# Mutations at the interface of a minibinder with shikimate kinase

The starting design is a helical minibinder of 63 residues that lays its second helix against shikimate kinase from Roseobacteraceae.

Target sequence: MKCAVVVTGLPAGGKTTIARELAQRLGFELLDKDDFLESLFERFEVRSAEDRTRLSRQSDHAFKAAALQAGSAVLVSHWRALGDNNESGTPSDWLSLEYGRIVEVCCLCSPETAQMRFLSRSRHPGHLDRQCDIDLLSRKMASWMRRFPLGIGVLVEAETEGGFDIGPLAEEIREALARG

Starting design: MREEIEKMTDSELRHNTGADRAEIVLYIELSGGNPSEETKKKIEELQEEKRLMMEELEKRKKQ

Computed backbone of the complex, before any changes:
């Protein structure tokens, strides 16, 4: 029976960094939605928000397809709340159907730090990060704070505002997965 | 054995395996599950590259 570690939290809040460490420590595959999205950005020109939205939905299908083919995995994305059809983000309703055990690792990072990191980071230009209205981003960060944790499995909280110790965290996750 | 793979850092190996996995899946999805012979060959090359990188990561884990 395969297990998932679902990494949640604010955009730019440390999810990718912690997911890489966890995948290595647990011996799980790492599936990062941005890998699928950026592969599509390399194939198609992104000129508008509509283009990005279309490619994002296509990447949702590919990301899920990869998860269906994988065994136990660490999954990282900007997740949509359970049952929500109207928000941006990766659909999450399929996770409980696919995995027999889920641990949700929610990254705790202040919205101020996440916003600062979001505005300063360098990613593939297809993400359109530089077109972001500052006031809109602030409202989105507040809304996103309320979305997480998703509540999809056993909750483990990870402080990502600063440095953290992956060893104790990985052991807590192993214990949560073993209990069942 | 690929010399380029042995020169990659652990971080590069992890990133590149993720990218190869995503590209393999996208080749299949974009073909509607019916890839051309050229596409099948590209998929096989990516699968072999990914396998070698994962093997190198596993080798380093045991050192």
């Amino acid at each position: 029976m395969k297990c998932a570690v679902v990494v949640t939290g604010l955009p730019a809040g440390g999810k990718t960094t912690i997911a890489r460490e966890l995948a290595q420590r647990l011996g799980f595959e790492l599936l990062d939605k941005d890998d699928f999205l950026e592969s599509l950005f390399e194939r198609f020109e992104v000129r508008s928000a509509e283009d990005r939205t279309r490619l994002s939905r296509q990447s949702d299908h590919a990301f899920k397809a990869a998860a269906l083919q994988a065994g136990s995995a660490v999954l990282v994305s900007h997740w949509r709340a359970l049952g929500d059809n109207n928000e941006s983000g990766t659909p999450s309703d399929w996770l409980s159907l696919e995995y027999g055990r889920i641990v949700e690792v929610c990254c705790l990072c202040s919205p101020e730090t996440a916003q600062m990191r979001f505005l300063s980071r360098s990613r593939h230009p297809g993400h359109l990060d530089r077109q972001c209205d500052i006031d809109l981003l602030s409202r989105k960060m507040a809304s996103w704070m309320r979305r997480f944790p998703l509540g999809i499995g056993v909750l483990v909280e990870a402080e990502t505002e600063g440095g953290f110790d992956i060893g104790p965290l990985a052991e807590e996750i192993r214990e949560a997965l073993a209990r069942g | 054995m690929r010399e380029e793979i042995e020169k990659m850092t652990d971080s590069e190996l992890r990133h590149n395996t993720g990218a190869d996995r995503a590209e393999i899946v996208l080749y299949i999805e974009l073909s509607g599950g019916n890839p051309s012979e050229e596409t099948k060959k590209k998929i096989e090359e990516l699968q072999e590259e990914k396998r070698l990188m994962m093997e190198e990561l596993e080798k380093r884990k045991k050192q």

Binder residues A22, V25 and L26 cover a largely nonpolar patch formed by target F36, L40, A62 and A66. To one side, binder R21 forms a salt bridge with target E29, and binder R14 hydrogen-bonds to target Q24. To the other, binder Y27 and L30 lean on target R43. All structures and outcomes described here are computational predictions, not laboratory measurements.

Each variant is made from, and compared with, the best design so far, called the parent. Mutations always refer to the binder.

## The target's strand and flanking helices

The first variant is R14Y+T17L. In the parent, R14 has its hydrogen bond to target Q24, while T17 makes no lasting contact. Computed binding goes up sharply, and the variant becomes the parent. Y14 lies against target A23, Q24, G27 and F28 and forms a backbone-to-backbone hydrogen bond with target L30, while L17 rests on target E29. Binder H15 also gains contact with target L30 and a hydrogen bond to target D35. The ring and the leucine probably seat the helix along the target's strand, although their contributions cannot be separated.

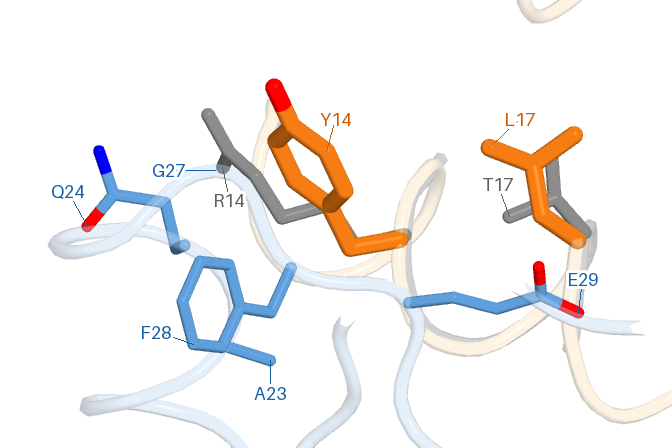
R14Y+T17L near target A23, Q24, G27, F28 and E29, with the old binder laid onto the new pose; old side chains are gray, new ones orange and target residues blue. Dashes in these pictures mark polar contacts in a single prediction; the discussion ignores those that don't recur across predictions.

Y14R+L26M removes the tyrosine from that site and replaces a leucine that touches target F36, L40 and A62. The modelled interface deteriorates greatly. M26 keeps the leucine's partners and adds target R43, but R14 retains only target Q24, and binder H15 loses its new contacts. The missing ring is the likelier cause, though methionine may contribute.

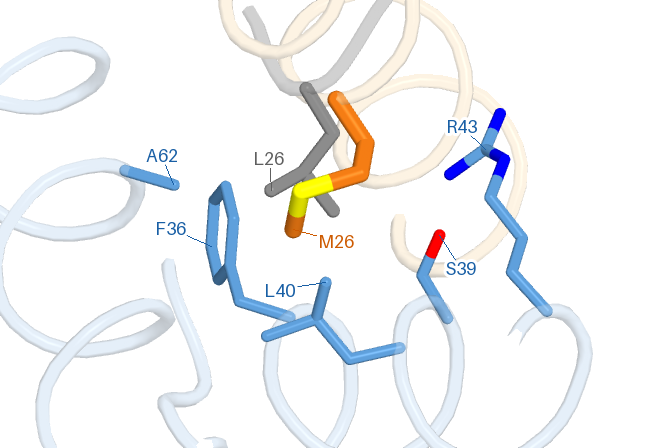
L26M among target F36, S39, L40, R43 and A62.

In D10V+A19Q, the mutations fall on an aspartate resting against target Q24 and an alanine that just grazes target D35. The variant comes out far behind in the prediction. V10 and Q19 contact those same residues, but the Y14 backbone bond to target L30 and the H15 bond to target D35 disappear. Glutamine may displace the histidine from their shared partner.

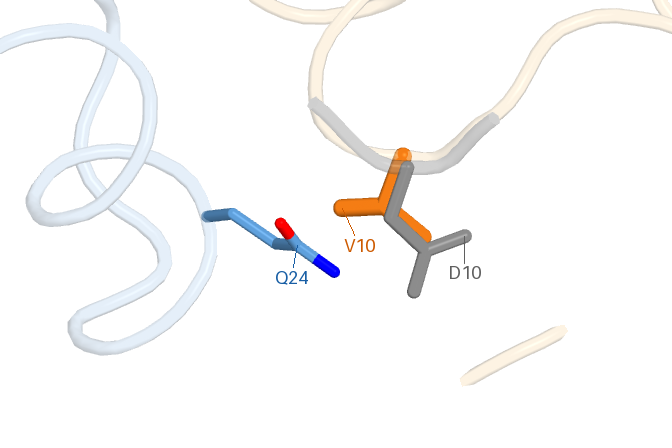
D10V beside target Q24.

## The central patch and its charged borders

R21K+L30Q alters both borders of the patch. Binder R21 pairs with target E29 and lies on target A66 and A70, while binder L30 touches target L40, R43 and F44. Computed binding goes down steeply. In a shifted pose, K21 keeps the salt bridge and bonds to the backbone of target L30 but leaves the alanines, and Q30 only hydrogen-bonds to target R43. The new polar contacts appear to be a poor exchange for nonpolar packing.

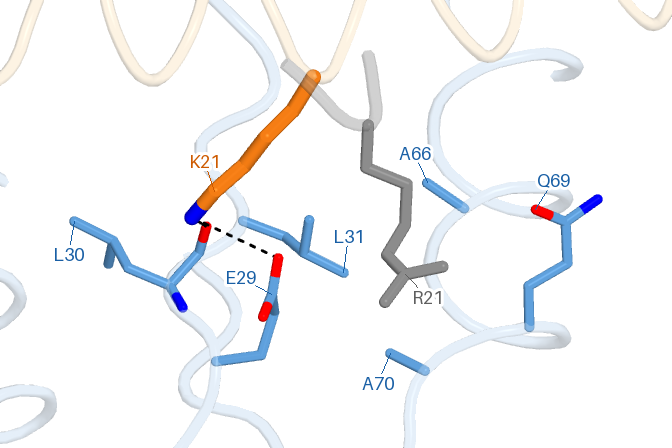
R21K with target E29, L30, L31, A66, Q69 and A70.

R21I+K50R changes two binder residues that each form a salt bridge with target E29, the latter from the third helix. This variant is expected to be a much weaker binder. It cannot be placed reliably on the target, so its contacts are unknown. Because position 50 stays positive, the loss of charge and reach at position 21 is the more plausible cause.

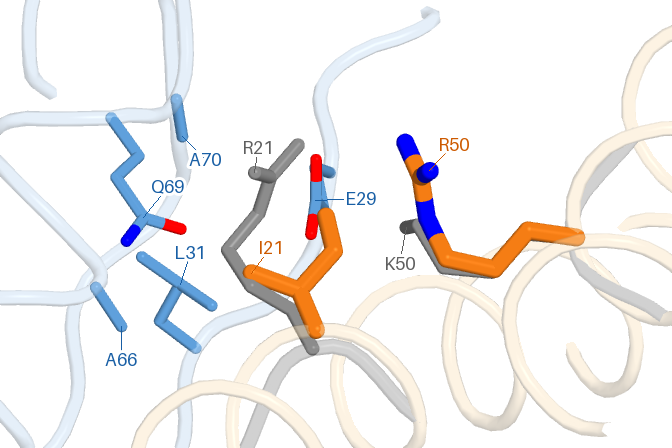
R21I+K50R laid onto the parent's pose, near target E29, L31, A66, Q69 and A70.

D10N+G18V replaces the aspartate on target Q24 and a glycine that skims target E29, L30 and L31. The modelled interface deteriorates markedly. The binder moves, N10 has no stable partner, and V18 settles on target D35 and F36. Binder Y14 leaves target A23 and Q24 for target D32 and D35. Glycine probably permits a close approach to the strand that valine obstructs.

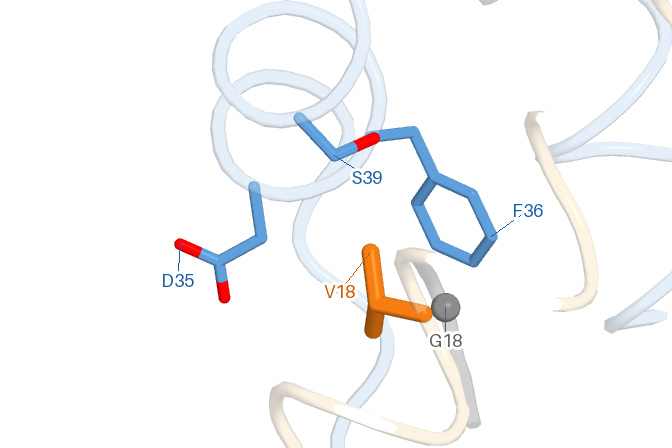
G18V near target D35, F36 and S39, with the old binder laid onto the new pose.

D10T+L26Q again changes the aspartate on target Q24, now together with the leucine on target F36, L40 and A62. The pair comes out well behind in the prediction. T10 makes no consistent contact. Q26 stays on target L40 and bonds to the backbone of target F36, but loses target A62. An amide is probably a poor cover for this hydrophobic surface, although the loss at position 10 may also count.

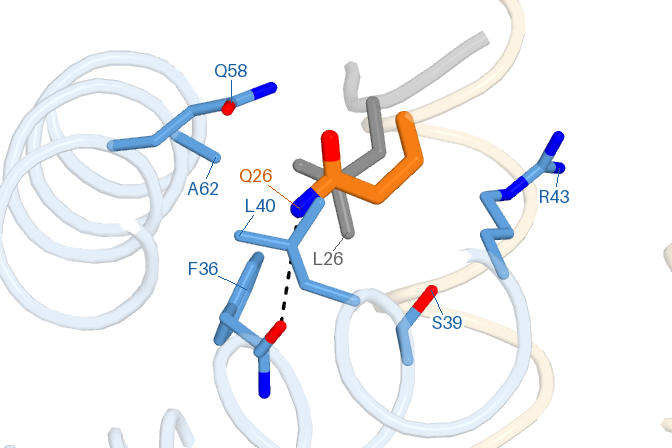
L26Q among target F36, S39, L40, R43, Q58 and A62.

R21K+E23D preserves both charges. In the parent, R21 spans target E29, A66 and A70, and E23 bonds to target S39 and pairs with target R43. Computed binding goes down. D23 keeps both interactions, whereas K21 again holds the salt bridge and trades the alanines for the backbone of target L30. Binder D10 and S11 also lose target Q24. Charge alone thus seems not to reproduce arginine's fit.

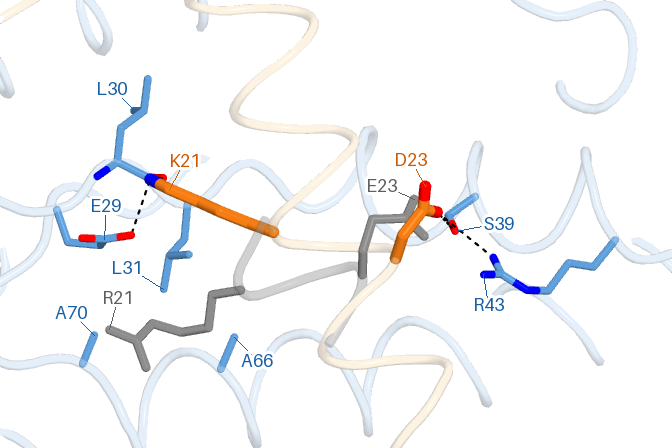
R21K+E23D with target E29, L30, S39, R43, A66 and A70.

H15L+L26E replaces the histidine that contacts target L30 and D35, and the leucine over target F36, L40 and A62. A far weaker binder is expected. The prediction settles on no dependable arrangement of the two chains. Leucine cannot replace the histidine's hydrogen bond, and glutamate would bring a charge onto the nonpolar patch; either could be responsible.

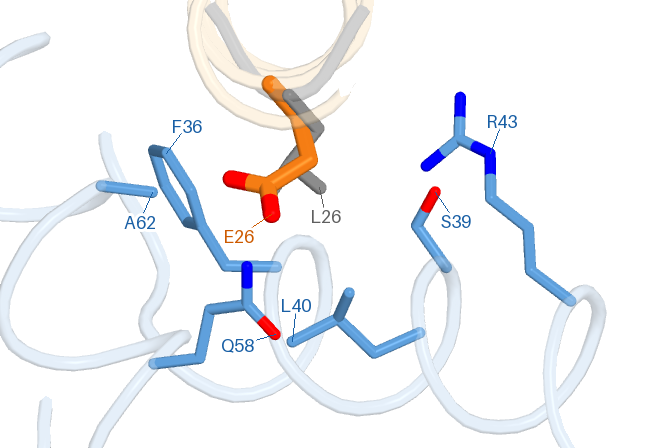
L26E laid onto the parent's pose, among target F36, S39, L40, R43, Q58 and A62.

The single mutation E23N neutralizes and shortens the partner of target S39 and R43. The modelled interface deteriorates substantially. N23 still bonds to target S39, but the salt bridge is gone, and binder Y14 and H15 lose their contacts with target L30. In this parent, the charge pair may help to hold the whole helix in register.

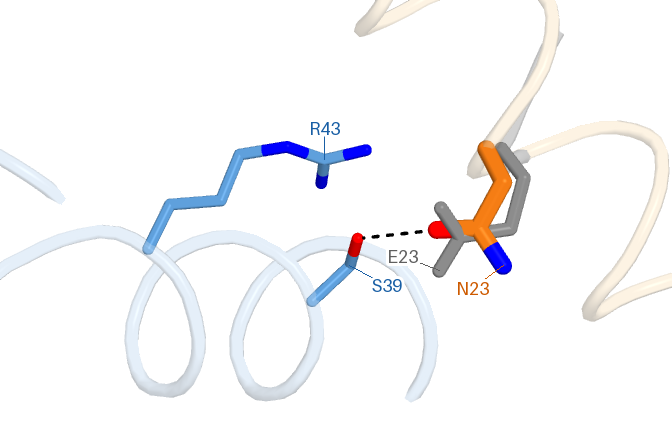
E23N facing target S39 and R43.

R21H+A22S changes the arginine that reaches target E29, A66 and A70, along with the alanine against target F36. The variant falls far behind in the prediction, with no trustworthy pose to inspect. Histidine is shorter than arginine and mostly neutral, and serine puts a hydroxyl beside an aromatic ring, so both may be mismatched here.

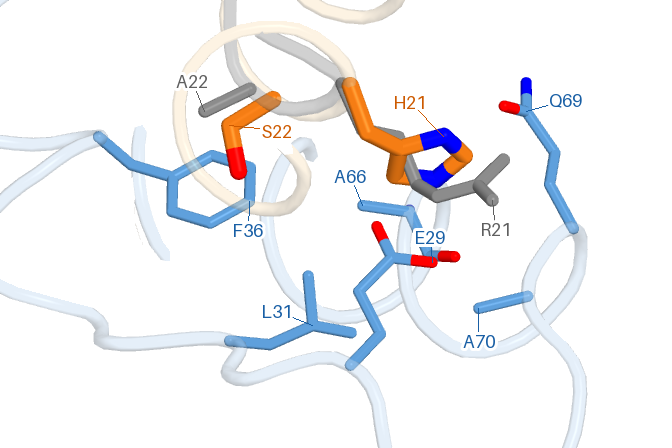
R21H+A22S laid onto the parent's pose, near target E29, L31, F36, A66, Q69 and A70.

R21L+A22M puts hydrophobic residues at the same two positions, which face target E29 and F36 in the parent. Computed binding goes down a long way, and the binder's placement is again uncertain. Methionine may be too large for the alanine's space. Every variant lacking a positive residue at position 21 has lost a reliable pose, which suggests an anchoring role, although each carries a second mutation.

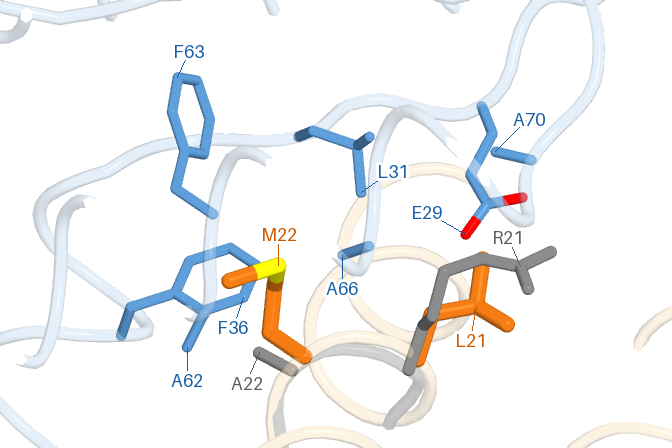
R21L+A22M laid onto the parent's pose, near target E29, L31, F36, A62, F63 and A66.

## The target helices around Q24 and A66

S11F+Y14V replaces a serine on target Q24 and the tyrosine that covers target A23, Q24, G27 and F28. The modelled interface deteriorates severely. F11 meets target E21, V14 touches only target L30, and binder H15 turns from target L30 and D35 to target R20. Valine is probably too small to fill the tyrosine's site, and a ring at position 11 does not appear to compensate.

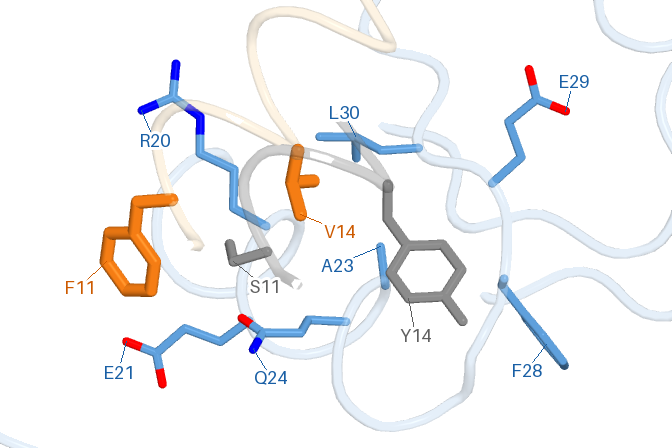
S11F+Y14V with target R20, E21, A23, Q24, F28, E29 and L30.

V25I adds one carbon to a side chain that sits on target A62 and A66. This variant comes out ahead in the prediction and becomes the parent. I25 keeps both alanines and extends to target A65 and Q69, and binder R21 gains a hydrogen bond to target Q69. The small target side chains seem to leave room that isoleucine fills. Binder K50 loses its salt bridge to target E29, suggesting that this pairing is dispensable.

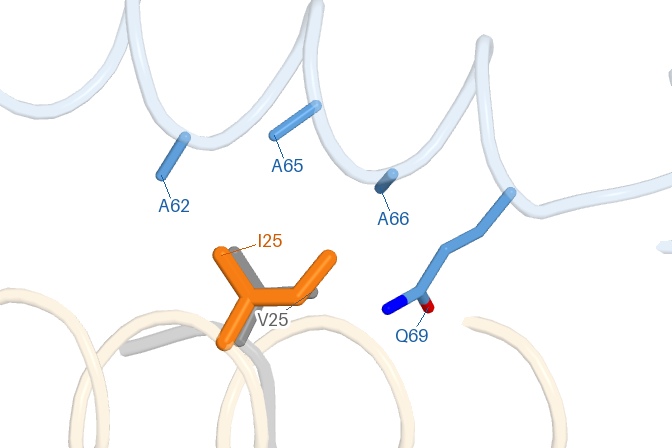
V25I against target A62, A65, A66 and Q69.

S11P replaces the serine that touches target Q24, near the start of the binder's second helix. Computed binding goes down. P11 touches the same residue, so the contacts do not explain the result. Proline's rigid ring and lack of a backbone NH may subtly alter this turn of the helix.

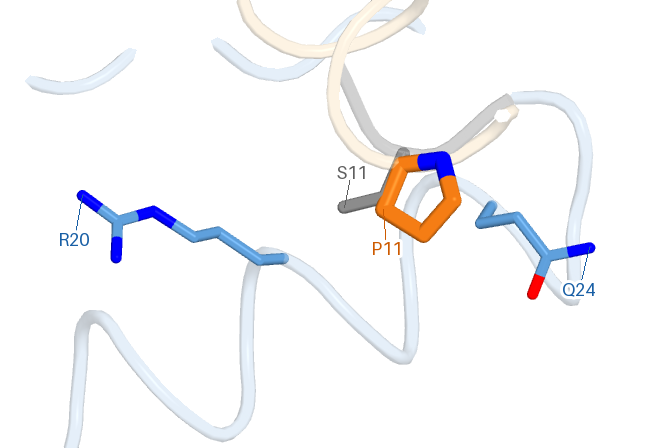
S11P near target R20 and Q24.

E12D+A19V changes a glutamate with no regular partner and the alanine at the edge of target D35. The modelled interface improves, and both mutations are carried forward. D12 forms a salt bridge with target R20, V19 rests against target D35, and binder H15 now lies against target R20 and hydrogen-bonds to it. The gain may come from this polar network, from valine's added packing, or from both.

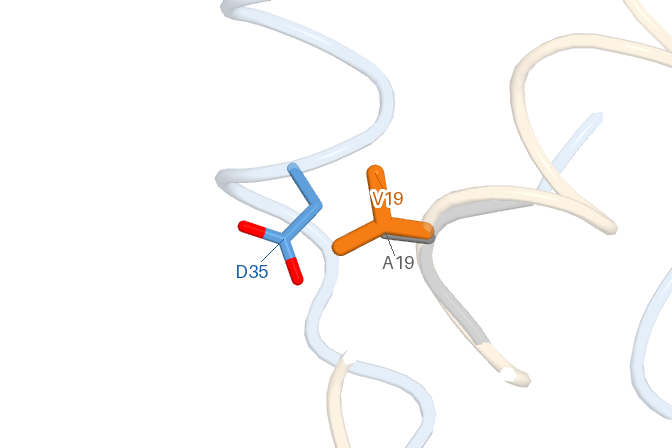
A19V beside target D35.

S11P is next made in the parent carrying D12 and V19, where the serine still contacts target Q24. The result is expected to be a much weaker binder. P11 preserves that contact, again leaving no visible cause. The larger penalty could mean that local backbone geometry matters more once the adjacent binder D12 engages target R20.

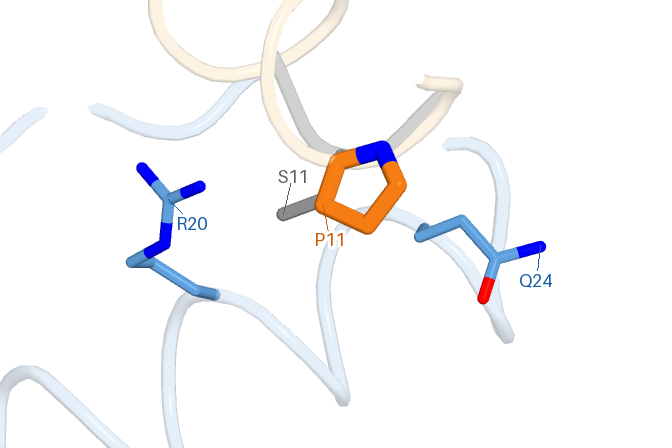
S11P with target R20 and Q24 alongside.

S11P+E23N combines the same mutation opposite target Q24 with a change to E23, which in this parent only brushes target S39 and R43. The variant comes out far behind in the prediction. P11 stays on target Q24, and N23 hydrogen-bonds to target S39. Proline alone already brings a large loss, so asparagine offers no evident rescue and its own effect is unclear.

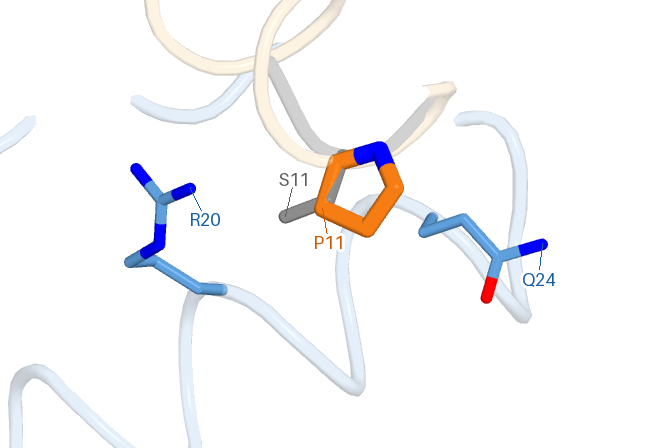
The S11P mutation of S11P+E23N, near target R20 and Q24.

## The interface as a whole

The best design carries R14Y+T17L, V25I and E12D+A19V. Its interface is predicted with confidence, and it is expected to be a much stronger binder than the starting design.

Final design: MREEIEKMTDSDLYHNLGVDRAEIILYIELSGGNPSEETKKKIEELQEEKRLMMEELEKRKKQ

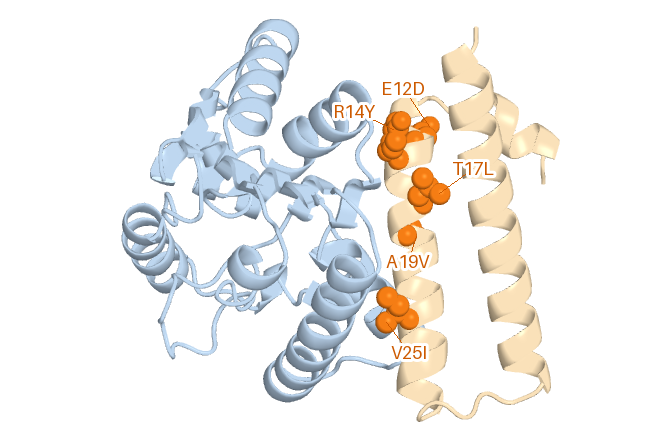
The final complex, with the target pale blue, the binder pale orange and side chains that differ from the start shown as orange spheres.

The predictions favor a single binding helix with a nonpolar center. Binder A22, I25, L26 and L30 cover the target surface running from F36, L40 and F44 to A62, A65 and A66. Isoleucine at position 25 is the only gain traced to a single mutation. Earlier in the helix, the favored arrangement has tyrosine at position 14 against target A23, Q24, G27 and F28, leucine at 17 on target E29, and glycine at 18 beside the strand.

Around this packing, the predictions favor matched polar partners: arginine at 21 for target E29, an acidic residue at 23 near target R43, and histidine at 15 between target R20 and D35. Aspartate at 12, facing target R20, and valine at 19, on target D35, are favored as a pair.

The clearest things to avoid are proline at position 11 and asparagine at 23, each of which lowers computed binding on its own. Paired mutations argue, less directly, against replacing binder Y14 or R21, adding bulk at 18 or 22, and placing polar side chains at 22, 26 or 30.